# Antibody interface replacements against a Pyrobaculum RNA-binding domain-containing protein

Target, an RNA-binding domain-containing protein from Pyrobaculum: MRVEAVVEVRLTEDKNKVLKALENVFTPTSIEERRGDTGVVLVATCDGSECLEKMRGAIWRQGIQDAARGVISRGIVGEDTVVFSINKQAAYVGVVSFVTEPGESPLGPITFTVRTRDVRQFLDWLAPRTYRGKVYYQAPPPD

Starting Fv, with VH and VL each numbered sequentially: VH: EVQLVQSGAEVKKPGASVKVSCKASGFTITLFPLHWVRQRPGQGLEWIGWINSKNDGKMFDPKFQGKARITVDASISTAYLELSRLRSDDTAVYYCSRIYDGYWGQGTLVTVSS VL: AVVMTQTPLSLPVTLGQPASISCKSSQSPPESDGLSELNWFQQRPGQSPKRLIYLISVRASGVPDRFSGSGSGTDFTLKISRVEAEDLGVYYCWQDHDFRITFGQGTKLEIK

Here is the predicted structure of the unmutated complex.
């Protein structure tokens, strides 16, 4: 499993606060800065399911597994890729809040691209379905 | 290697009960919901139910409610399907499965005849 | 109760030609289950079912490129671009609705 997180640092934002937001939900092994016309773009990468353990923990503490599954599954691309976005201001306080519409996050979202051999296992690991308040299936971490 | 190995064929009379076993290897049986499915001669697949033995979650198709019982003995990594009050139309091959991952037992033929 | 209807129930084919199987569900799955959990099994004669397609269009490991799944809502299709002898058998669509599994009746793919 390989994960890429992309987030813009707007001219009005503190880069250290955007990094904190990212690191509250993701564990990168590499962060690259790219310059654009209007600010800096952070491109963070990591291999393995441990990259998203913080996000998983937040989803489970918030009790939003079913809602998260609904959003994330809409981001499935092809056979091996999932793309989804979260609000970076919520992430700064350790809260996962999904961005599902263009312009919903005026300062830009954190966008995750996940490559995995088994998208179903990824969904069942990160955001499993619940049955009468219990997890139906607690999948093992994907590769 | 993930495997599901089922007990051998059974011949029963109407009104009897049968208990089919399904031994899991290559994975921890309590971590995965286990489904039971049957296939009557020349017919399609019929879902019976599932068990999550970690949290005692169970669900059955309504036509098997009260007729089928699903249990797990985690100490020997074995699931069981018990059918009661057998009728001739219960004659089928019975499968255990990790259905979403595509792991199936070899099937157990249960024949109900007088 | 959810009903899944496959058409045709019997599909005679010539090897090397395409094949198409329709599956219609009487209900859409709840949004909280994800997009749709429409799946296809292949069952060769005398064998247990095998996973073929999951999540509408994702091929299972080892499934050849000639198989493709598509659809949305309640209408789904399995296509084989060029039928080979090893593809003969019965194909089942199936879906999970609120933790209950429903199978289609099966479509028997056989030589014309």
């Amino acid at each position: 499993m390989r994960v890429e997180a992309v987030v813009e640092v707007r001219l009005t934002e503190d880069k250290n606060k955007v990094l904190k937001a990212l690191e509250n939900v993701f564990t990168p092994t590499s962060i690259e800065e790219r310059r654009g016309d209007t600010g800096v773009v952070l491109v963070a990468t990591c291999d393995g399911s441990e990259c998203l353990e913080k996000m998983r923990g937040a989803i489970w503490r918030q009790g939003i597994q079913d809602a998260a599954r609904g959003v994330i599954s809409r981001g499935i691309v092809g056979e091996d890729t999932v793309v989804f976005s979260i609000n970076k201001q919520a992430a700064y306080v350790g809260v996962v809040s999904f961005v599902t519409e263009p312009g919903e996050s005026p300062l830009g979202p954190i966008t995750f691209t996940v490559r995995t051999r088994d998208v179903r296992q990824f969904l069942d690991w990160l955001a499993p379905r619940t049955y009468r308040g219990k997890v139906y299936y607690q999948a093992p971490p994907p590769d | 290697e993930v495997q599901l190995v089922q007990s051998g064929a059974e011949v029963k009379k109407p009104g009897a009960s049968v208990k089919v076993s399904c031994k899991a290897s290559g994975f921890t049986i309590t971590l995965f919901p286990l489904h039971w499915v049957r296939q009557r001669p020349g017919q399609g697949l019929e879902w019976i139910g599932w068990i999550n033995s970690k949290n005692d979650g169970k669900m059955f198709d309504p036509k098997f409610q009260g007729k089928a019982r699903i249990t797990v003995d985690a100490s020997i990594s074995t699931a069981y399907l018990e059918l009661s009050r057998l009728r001739s139309d219960d004659t089928a091959v019975y499968y255990c499965s990790r259905i979403y991952d595509g792991y199936w037992g070899q099937g157990t033929l249960v024949t109900v005849s007088s | 109760a959810v009903v899944m209807t496959q058409t045709p129930l019997s599909l005679p084919v010539t090897l090397g030609q395409p094949a198409s199987i329709s599956c219609k569900s009487s209900q859409s799955p709840p949004e909280s289950d994800g997009l749709s959990e429409l799946n296809w099994f292949q069952q060769r004669p005398g064998q247990s079912p095998k996973r073929l397609i999951y999540l509408i269009s994702v091929r299972a490991s080892g499934v050849p490129d000639r198989f493709s799944g598509s659809g949305s809502g309640t209408d789904f299709t399995l296509k084989i671009s060029r039928v080979e002898a090893e593809d003969l058998g019965v194909y089942y669509c199936w879906q999970d609705h609120d933790f209950r599994i429903t199978f289609g009746q099966g479509t028997k793919l056989e030589i014309k």

All structures and binding outcomes described here are computed predictions, not measurements.

## The CDR loops and the target's R129–Y136 loop

Our calculations indicate that VH L31N/Y100P with VL L35F/R59F disfavors complex formation. In the parent, VH Y100 in CDR-H3 lies against target R120 and Y136 and hydrogen-bonds to R129, while VH L31 only grazes the target. VL L35 contacts target S73, and VL R59 pairs with target E79. The variant cannot be placed reliably, so the removal of a ring and a charge is only a plausible explanation.

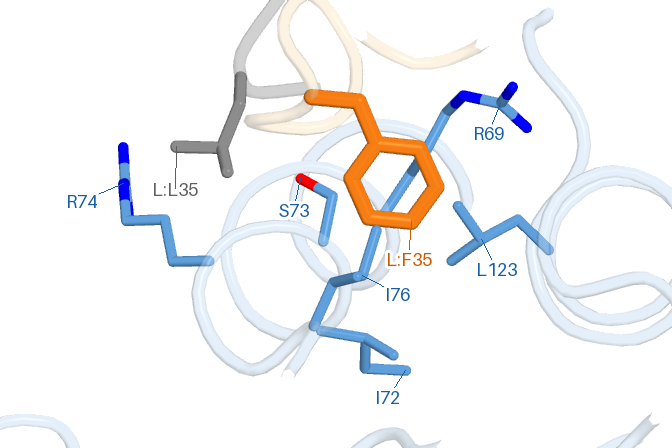
VL L35F overlaid on the parent's pose near target R69, S73 and R74, with the old side chain gray, the new one orange and target residues blue. Throughout, dashed lines are the polar contacts of just the one model drawn; the text follows the consensus of the predictions, so the two can differ.

Under VL F99G, predicted binding is worse. This CDR-L3 phenylalanine rests against target R129, T130, Y131 and Y136. Glycine has no side chain to cover that surface, which may be why no dependable binding mode emerges.

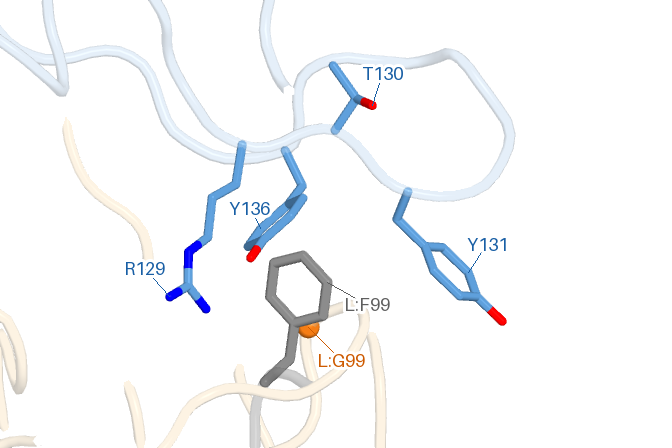
VL F99G beside target R129, T130, Y131 and Y136.

VL F99S is flagged in the calculations for a possible affinity loss. Its pose is also uncertain, but a small hydroxyl side chain is presumably a poor substitute for a broad nonpolar ring beside two target tyrosines.

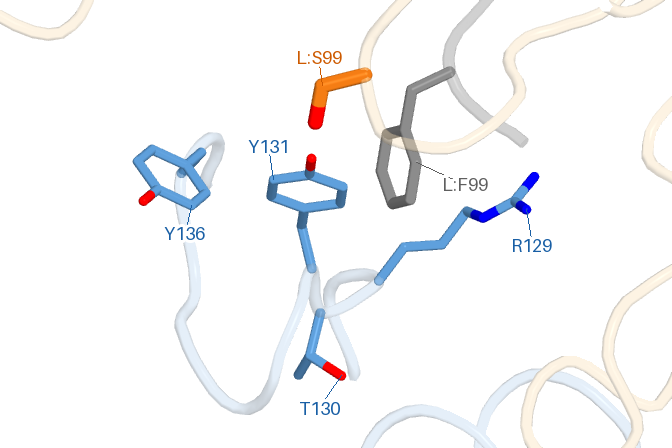
VL F99S beside target R129, T130, Y131 and Y136.

For the variant combining VH K54Y with VL L35F/E37L/F99Y, predicted affinity declines sharply. VH K54 is peripheral in the parent, whereas VL E37 forms a salt bridge with target R120 that leucine cannot make. Tyrosine keeps the ring at VL 99 but adds a hydroxyl that needs room. With four replacements and no reliable pose, the cause is unresolved, and the starting design remains the parent.

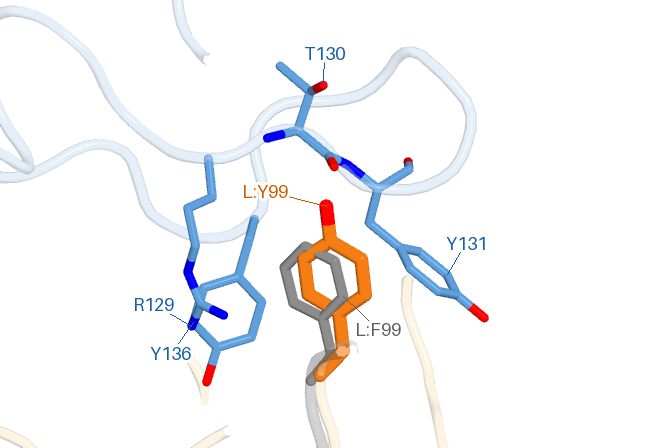
VL F99Y overlaid on the parent's pose near target R129, T130, Y131 and Y136.

## VL residues facing target R120

Our calculations indicate that VL Y54H is roughly neutral toward complex formation. The framework tyrosine lies against target R120, whereas the smaller histidine makes no persistent contact. That packing appears to contribute little in this parent, and the replacement is not kept.

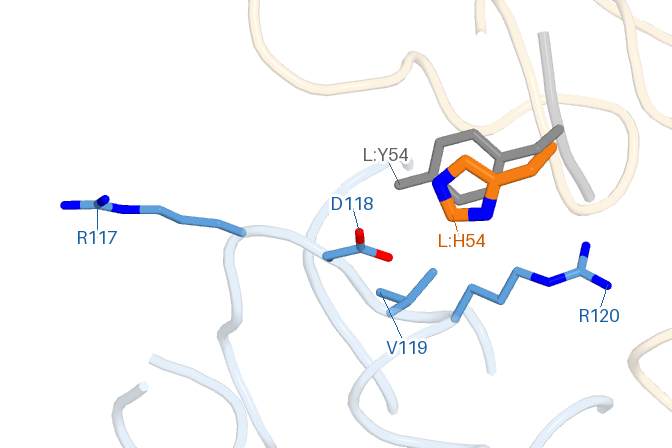
VL Y54H near target R117, D118, V119 and R120.

Under VL E37Y, modelled binding is better, and the variant becomes the parent. This CDR-L1 position exchanges its salt bridge with target R120 for a hydrogen bond to R69 and packing against R129. VH D101 now pairs with target R120 and VL S32 hydrogen-bonds to target D66, although VL D33 loses its bridge to target R129. Tyrosine may suit this arginine cluster because it offers both a flat face and a polar tip.

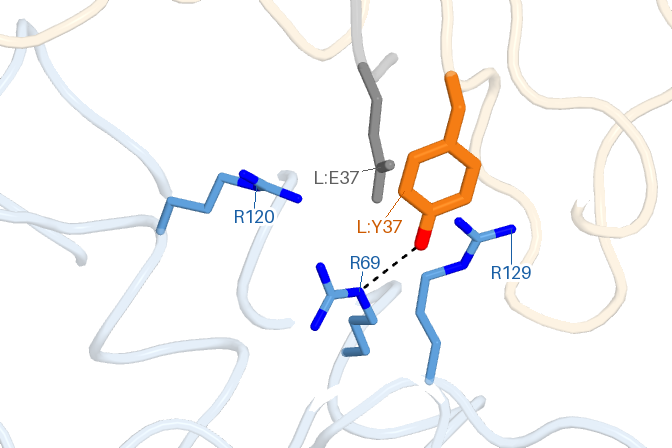
VL E37Y among target R69, R120 and R129.

## The VH loops and the target's C-terminal segment

VH L31E/N52Q/Y100F/D101S is flagged for a possible gain in predicted affinity, and all four replacements are carried forward. In CDR-H1, VH E31 packs against target P140, where leucine only brushed Y137 and Q138. In CDR-H2, the longer amide of VH Q52 hydrogen-bonds to the target backbone at Q138 instead of V135 and Y136. VH F100 keeps target R120 but exchanges Y136 for Y137, and VH S101 gives up the salt bridge to R120. VH F32 and H35 also change partners, suggesting a collective reseating on this segment that cannot be credited to any one replacement.

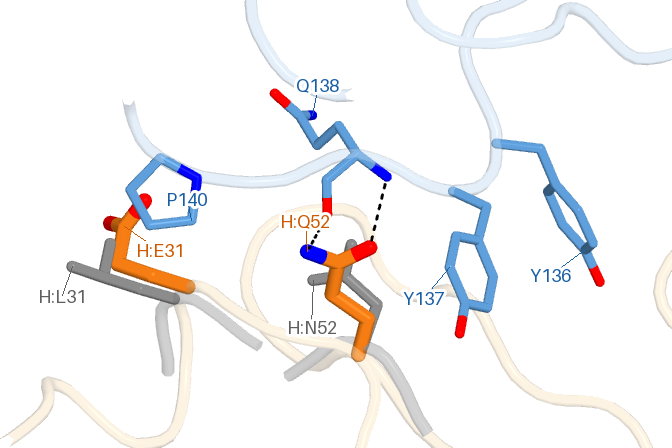
VH N52Q and L31E near target Y136, Y137, Q138 and P140, with the preceding binder overlaid on the new pose.

## CDR-L3, CDR-H2 and the target tyrosines

For the VL D96E/F99D variant, computed affinity declines steeply. In the parent, VL D96 pairs with target R129, and VL F99 now reaches target Y137 as well as its earlier partners. No trustworthy pose results. A carboxylate may be costly to bury among tyrosines, and the longer acid at VL 96 may also strain the salt bridge.

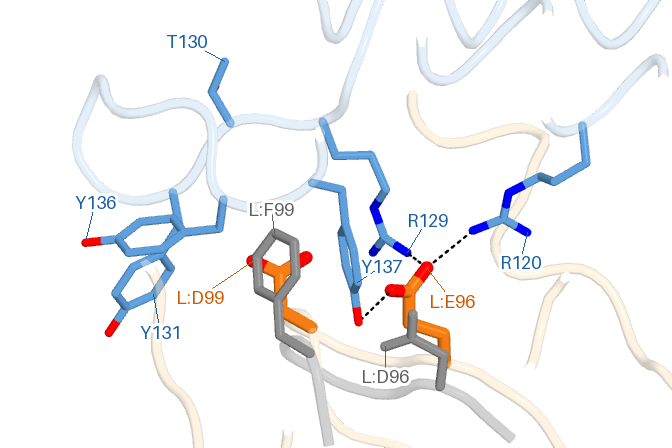
VL F99D and D96E near target R120, R129, Y131, Y136 and Y137.

Our calculations indicate that VH N55I with VL F99Q disfavors complex formation. VH I55 trades a hydrogen bond to the target Y136 backbone for packing against Y136 and Q138. VL Q99 retains target Y131 and Y136 but loses R129, T130 and Y137, so reduced coverage of this loop probably contributes.

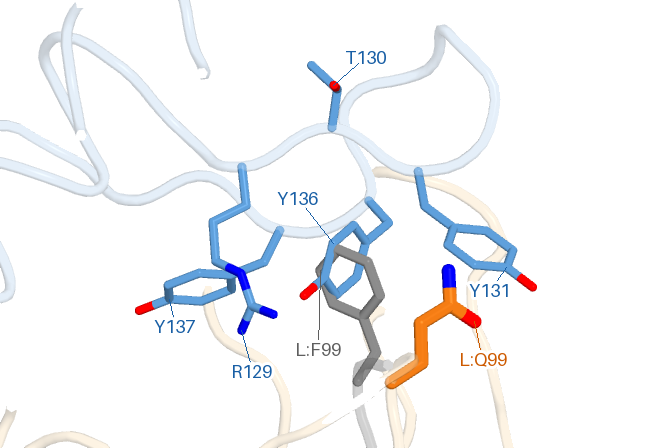
VL F99Q beside target R129, T130, Y131, Y136 and Y137.

Under VL A60H/F99Q, predicted binding is much worse. VL Q99 here retains only target Y136, while VL position 60 in CDR-L2 scarcely reaches target E79 with either side chain. Both glutamine variants also lose the hydrogen bond from VH H35 to target Y137. This points toward the shared replacement, though the contacts do not fully explain the larger decline here.

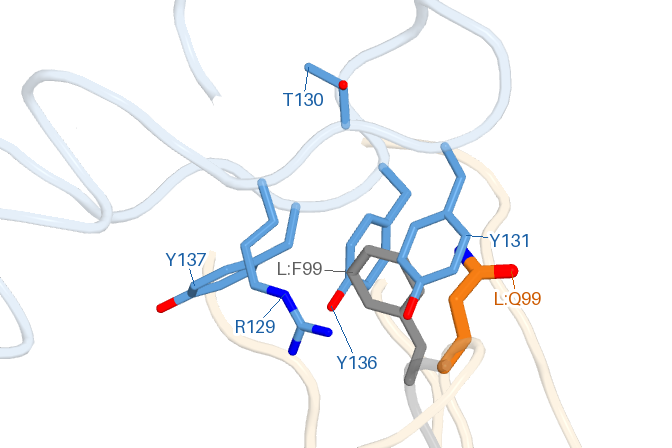
VL F99Q with target R129, Y131, Y136 and Y137.

VH N55L with VL H97L is flagged for a possible gain in computed affinity, and this variant becomes the parent. VH L55 gives up the hydrogen bond to the target Y136 backbone and lies against Y137 and Q138. VL L97 just reaches target R129, where histidine had no stable contact, and neighboring VL D96 gains a backbone hydrogen bond to that arginine. Added nonpolar packing or an adjusted CDR-L3 could be responsible, but neither replacement is tested alone.

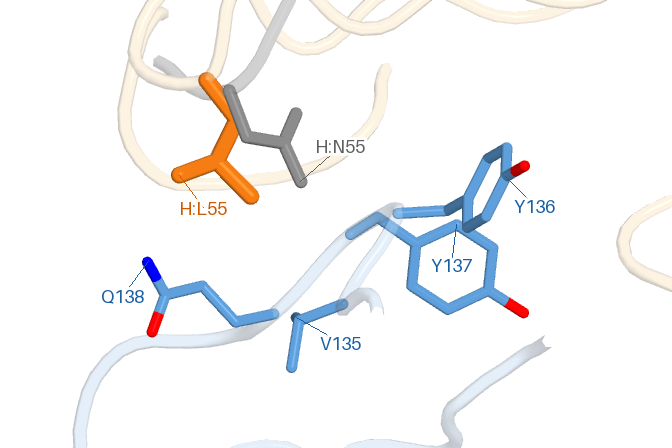
VH N55L along target V135, Y136, Y137 and Q138.

## The arginine cluster and surrounding surfaces

For the variant combining VH K54G/F100L with VL Y37D/R59A, predicted affinity declines greatly. VH G54 loses only a marginal contact, and VH L100 still meets target R120 and Y137. VL D37 forms a salt bridge with target R120 but gives up the tyrosine's contacts with R69 and R129, while VL A59 loses the bridge to target E79. The VL losses offer the clearest explanation, consistent with the earlier preference for tyrosine over an acid at VL 37.

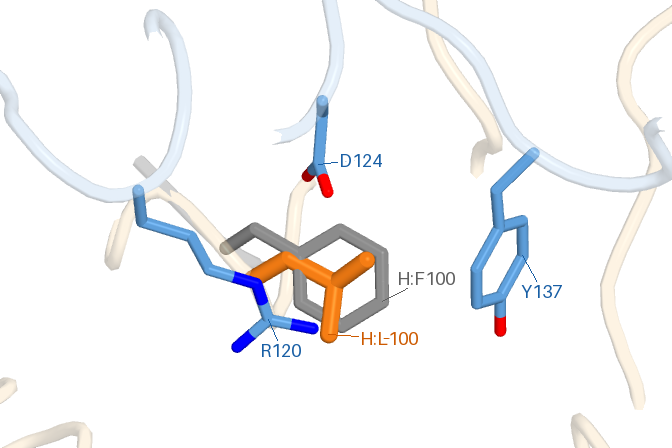
VH F100L near target R120, D124 and Y137.

Our calculations indicate that VH F32W is about neutral toward complex formation, and the parent is retained. Both CDR-H1 rings contact target Q121, A139 and P140. Changes nearby may cancel out: VH H35 regains its hydrogen bond to target Y137, while VH E31 loses contact with target P140.

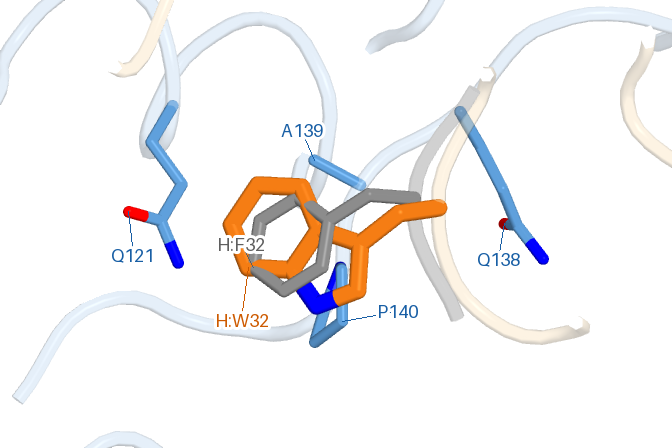
VH F32W beside target Q121, Q138, A139 and P140.

Under VL E31D/D98E, modelled binding is worse. Both positions have little target contact in the parent, whereas VL D31 pairs with target R129 and VL E98 lies against target Y131. Elsewhere, VL Y54 loses a hydrogen bond to the target V119 backbone. These mixed changes do not readily explain the decline.

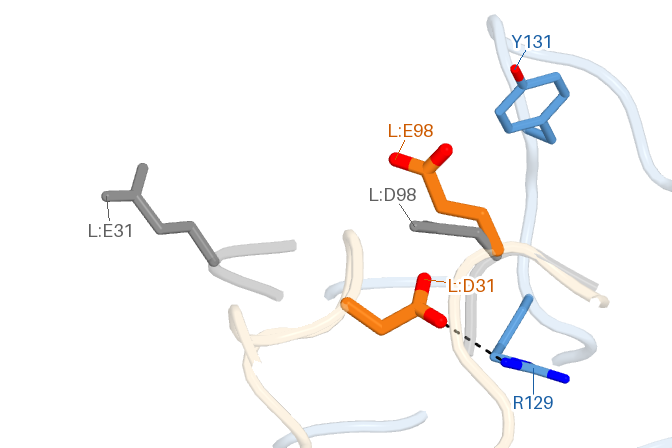
VL D98E and E31D near target R129 and Y131.

VL F99G, now made in the current parent, is flagged for a possible large loss of predicted affinity. Packing against target R129, Y131, Y136 and Y137 shrinks to glancing contact with the last two, and VL Y37 loses its packing against target R69 and R120. This single replacement suggests that the ring both covers the tyrosine surface and helps position its VL neighbors.

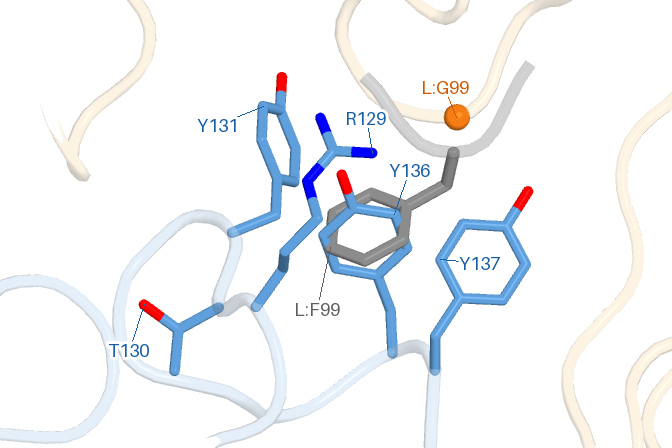
VL F99G beside target R129, T130, Y131, Y136 and Y137.

For the variant combining VH E31V/W50L with VL S32Y/L35W, computed affinity declines. VH V31 still meets target P140, but VH L50 keeps only Y137 of the two target tyrosines that tryptophan covers. In CDR-L1, VL Y32 only grazes target D66, against which serine packed, and VL W35 exchanges target R69 and S73 for slight contact with R74. VL Y37 also loses its hold on target R69. The bulkier residues may displace this loop, and new packing by VL L55 apparently does not compensate.

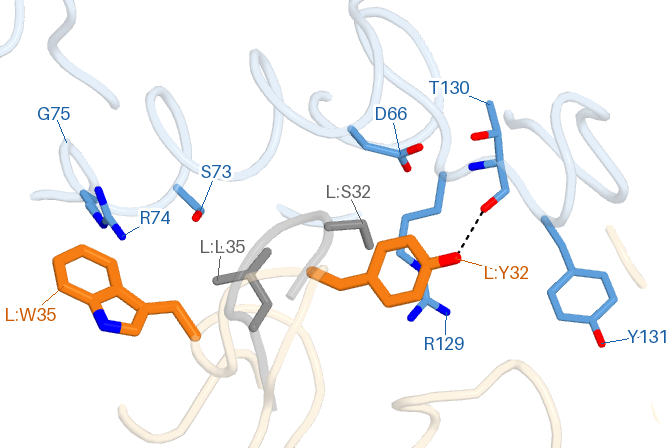
VL S32Y and L35W near target D66, S73, R74 and R129.

## The complete interface

The best design carries VH L31E/N52Q/N55L/Y100F/D101S and VL E37Y/H97L, and it is predicted to bind far better than the starting Fv, with a confidently modelled interface.

Final sequence: VH: EVQLVQSGAEVKKPGASVKVSCKASGFTITEFPLHWVRQRPGQGLEWIGWIQSKLDGKMFDPKFQGKARITVDASISTAYLELSRLRSDDTAVYYCSRIFSGYWGQGTLVTVSS VL: AVVMTQTPLSLPVTLGQPASISCKSSQSPPESDGLSYLNWFQQRPGQSPKRLIYLISVRASGVPDRFSGSGSGTDFTLKISRVEAEDLGVYYCWQDLDFRITFGQGTKLEIK

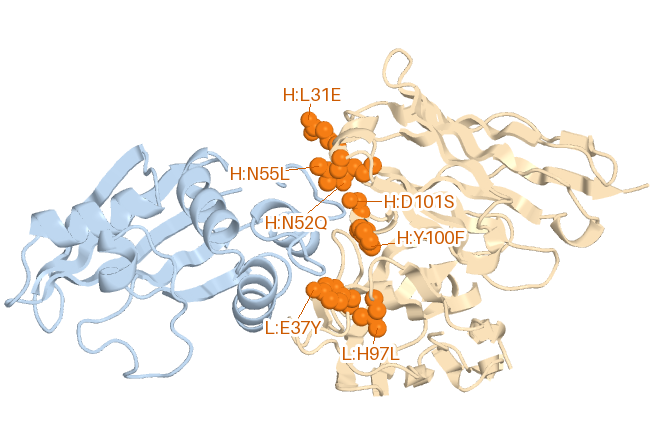
The final complex, with the target pale blue, the binder pale orange and side chains that differ from the start as orange spheres.

The predictions favor aromatic coverage of the target's arginines and tyrosines. The clearest evidence supports phenylalanine at VL 99, against target R129, Y131, Y136 and Y137, and tyrosine at VL 37, among target R69, R120 and R129. The favored model also pairs VL D96 with target R120 and R129, VL R59 with target E79, and VL R51 with target D118, although none of these salt bridges is tested alone.

Along target Y136–P140, the predictions favor nonpolar side chains at VH W50, L55 and F100, a backbone-binding amide at VH Q52, and either phenylalanine or tryptophan at VH 32. Except at VH 32, this support comes from combined replacements.

The predictions argue against small or polar residues at VL 99 and acids at VL 37, and more tentatively against bulky rings at VL 32 and 35. An added salt bridge does not by itself improve predicted binding, particularly when it displaces broad packing.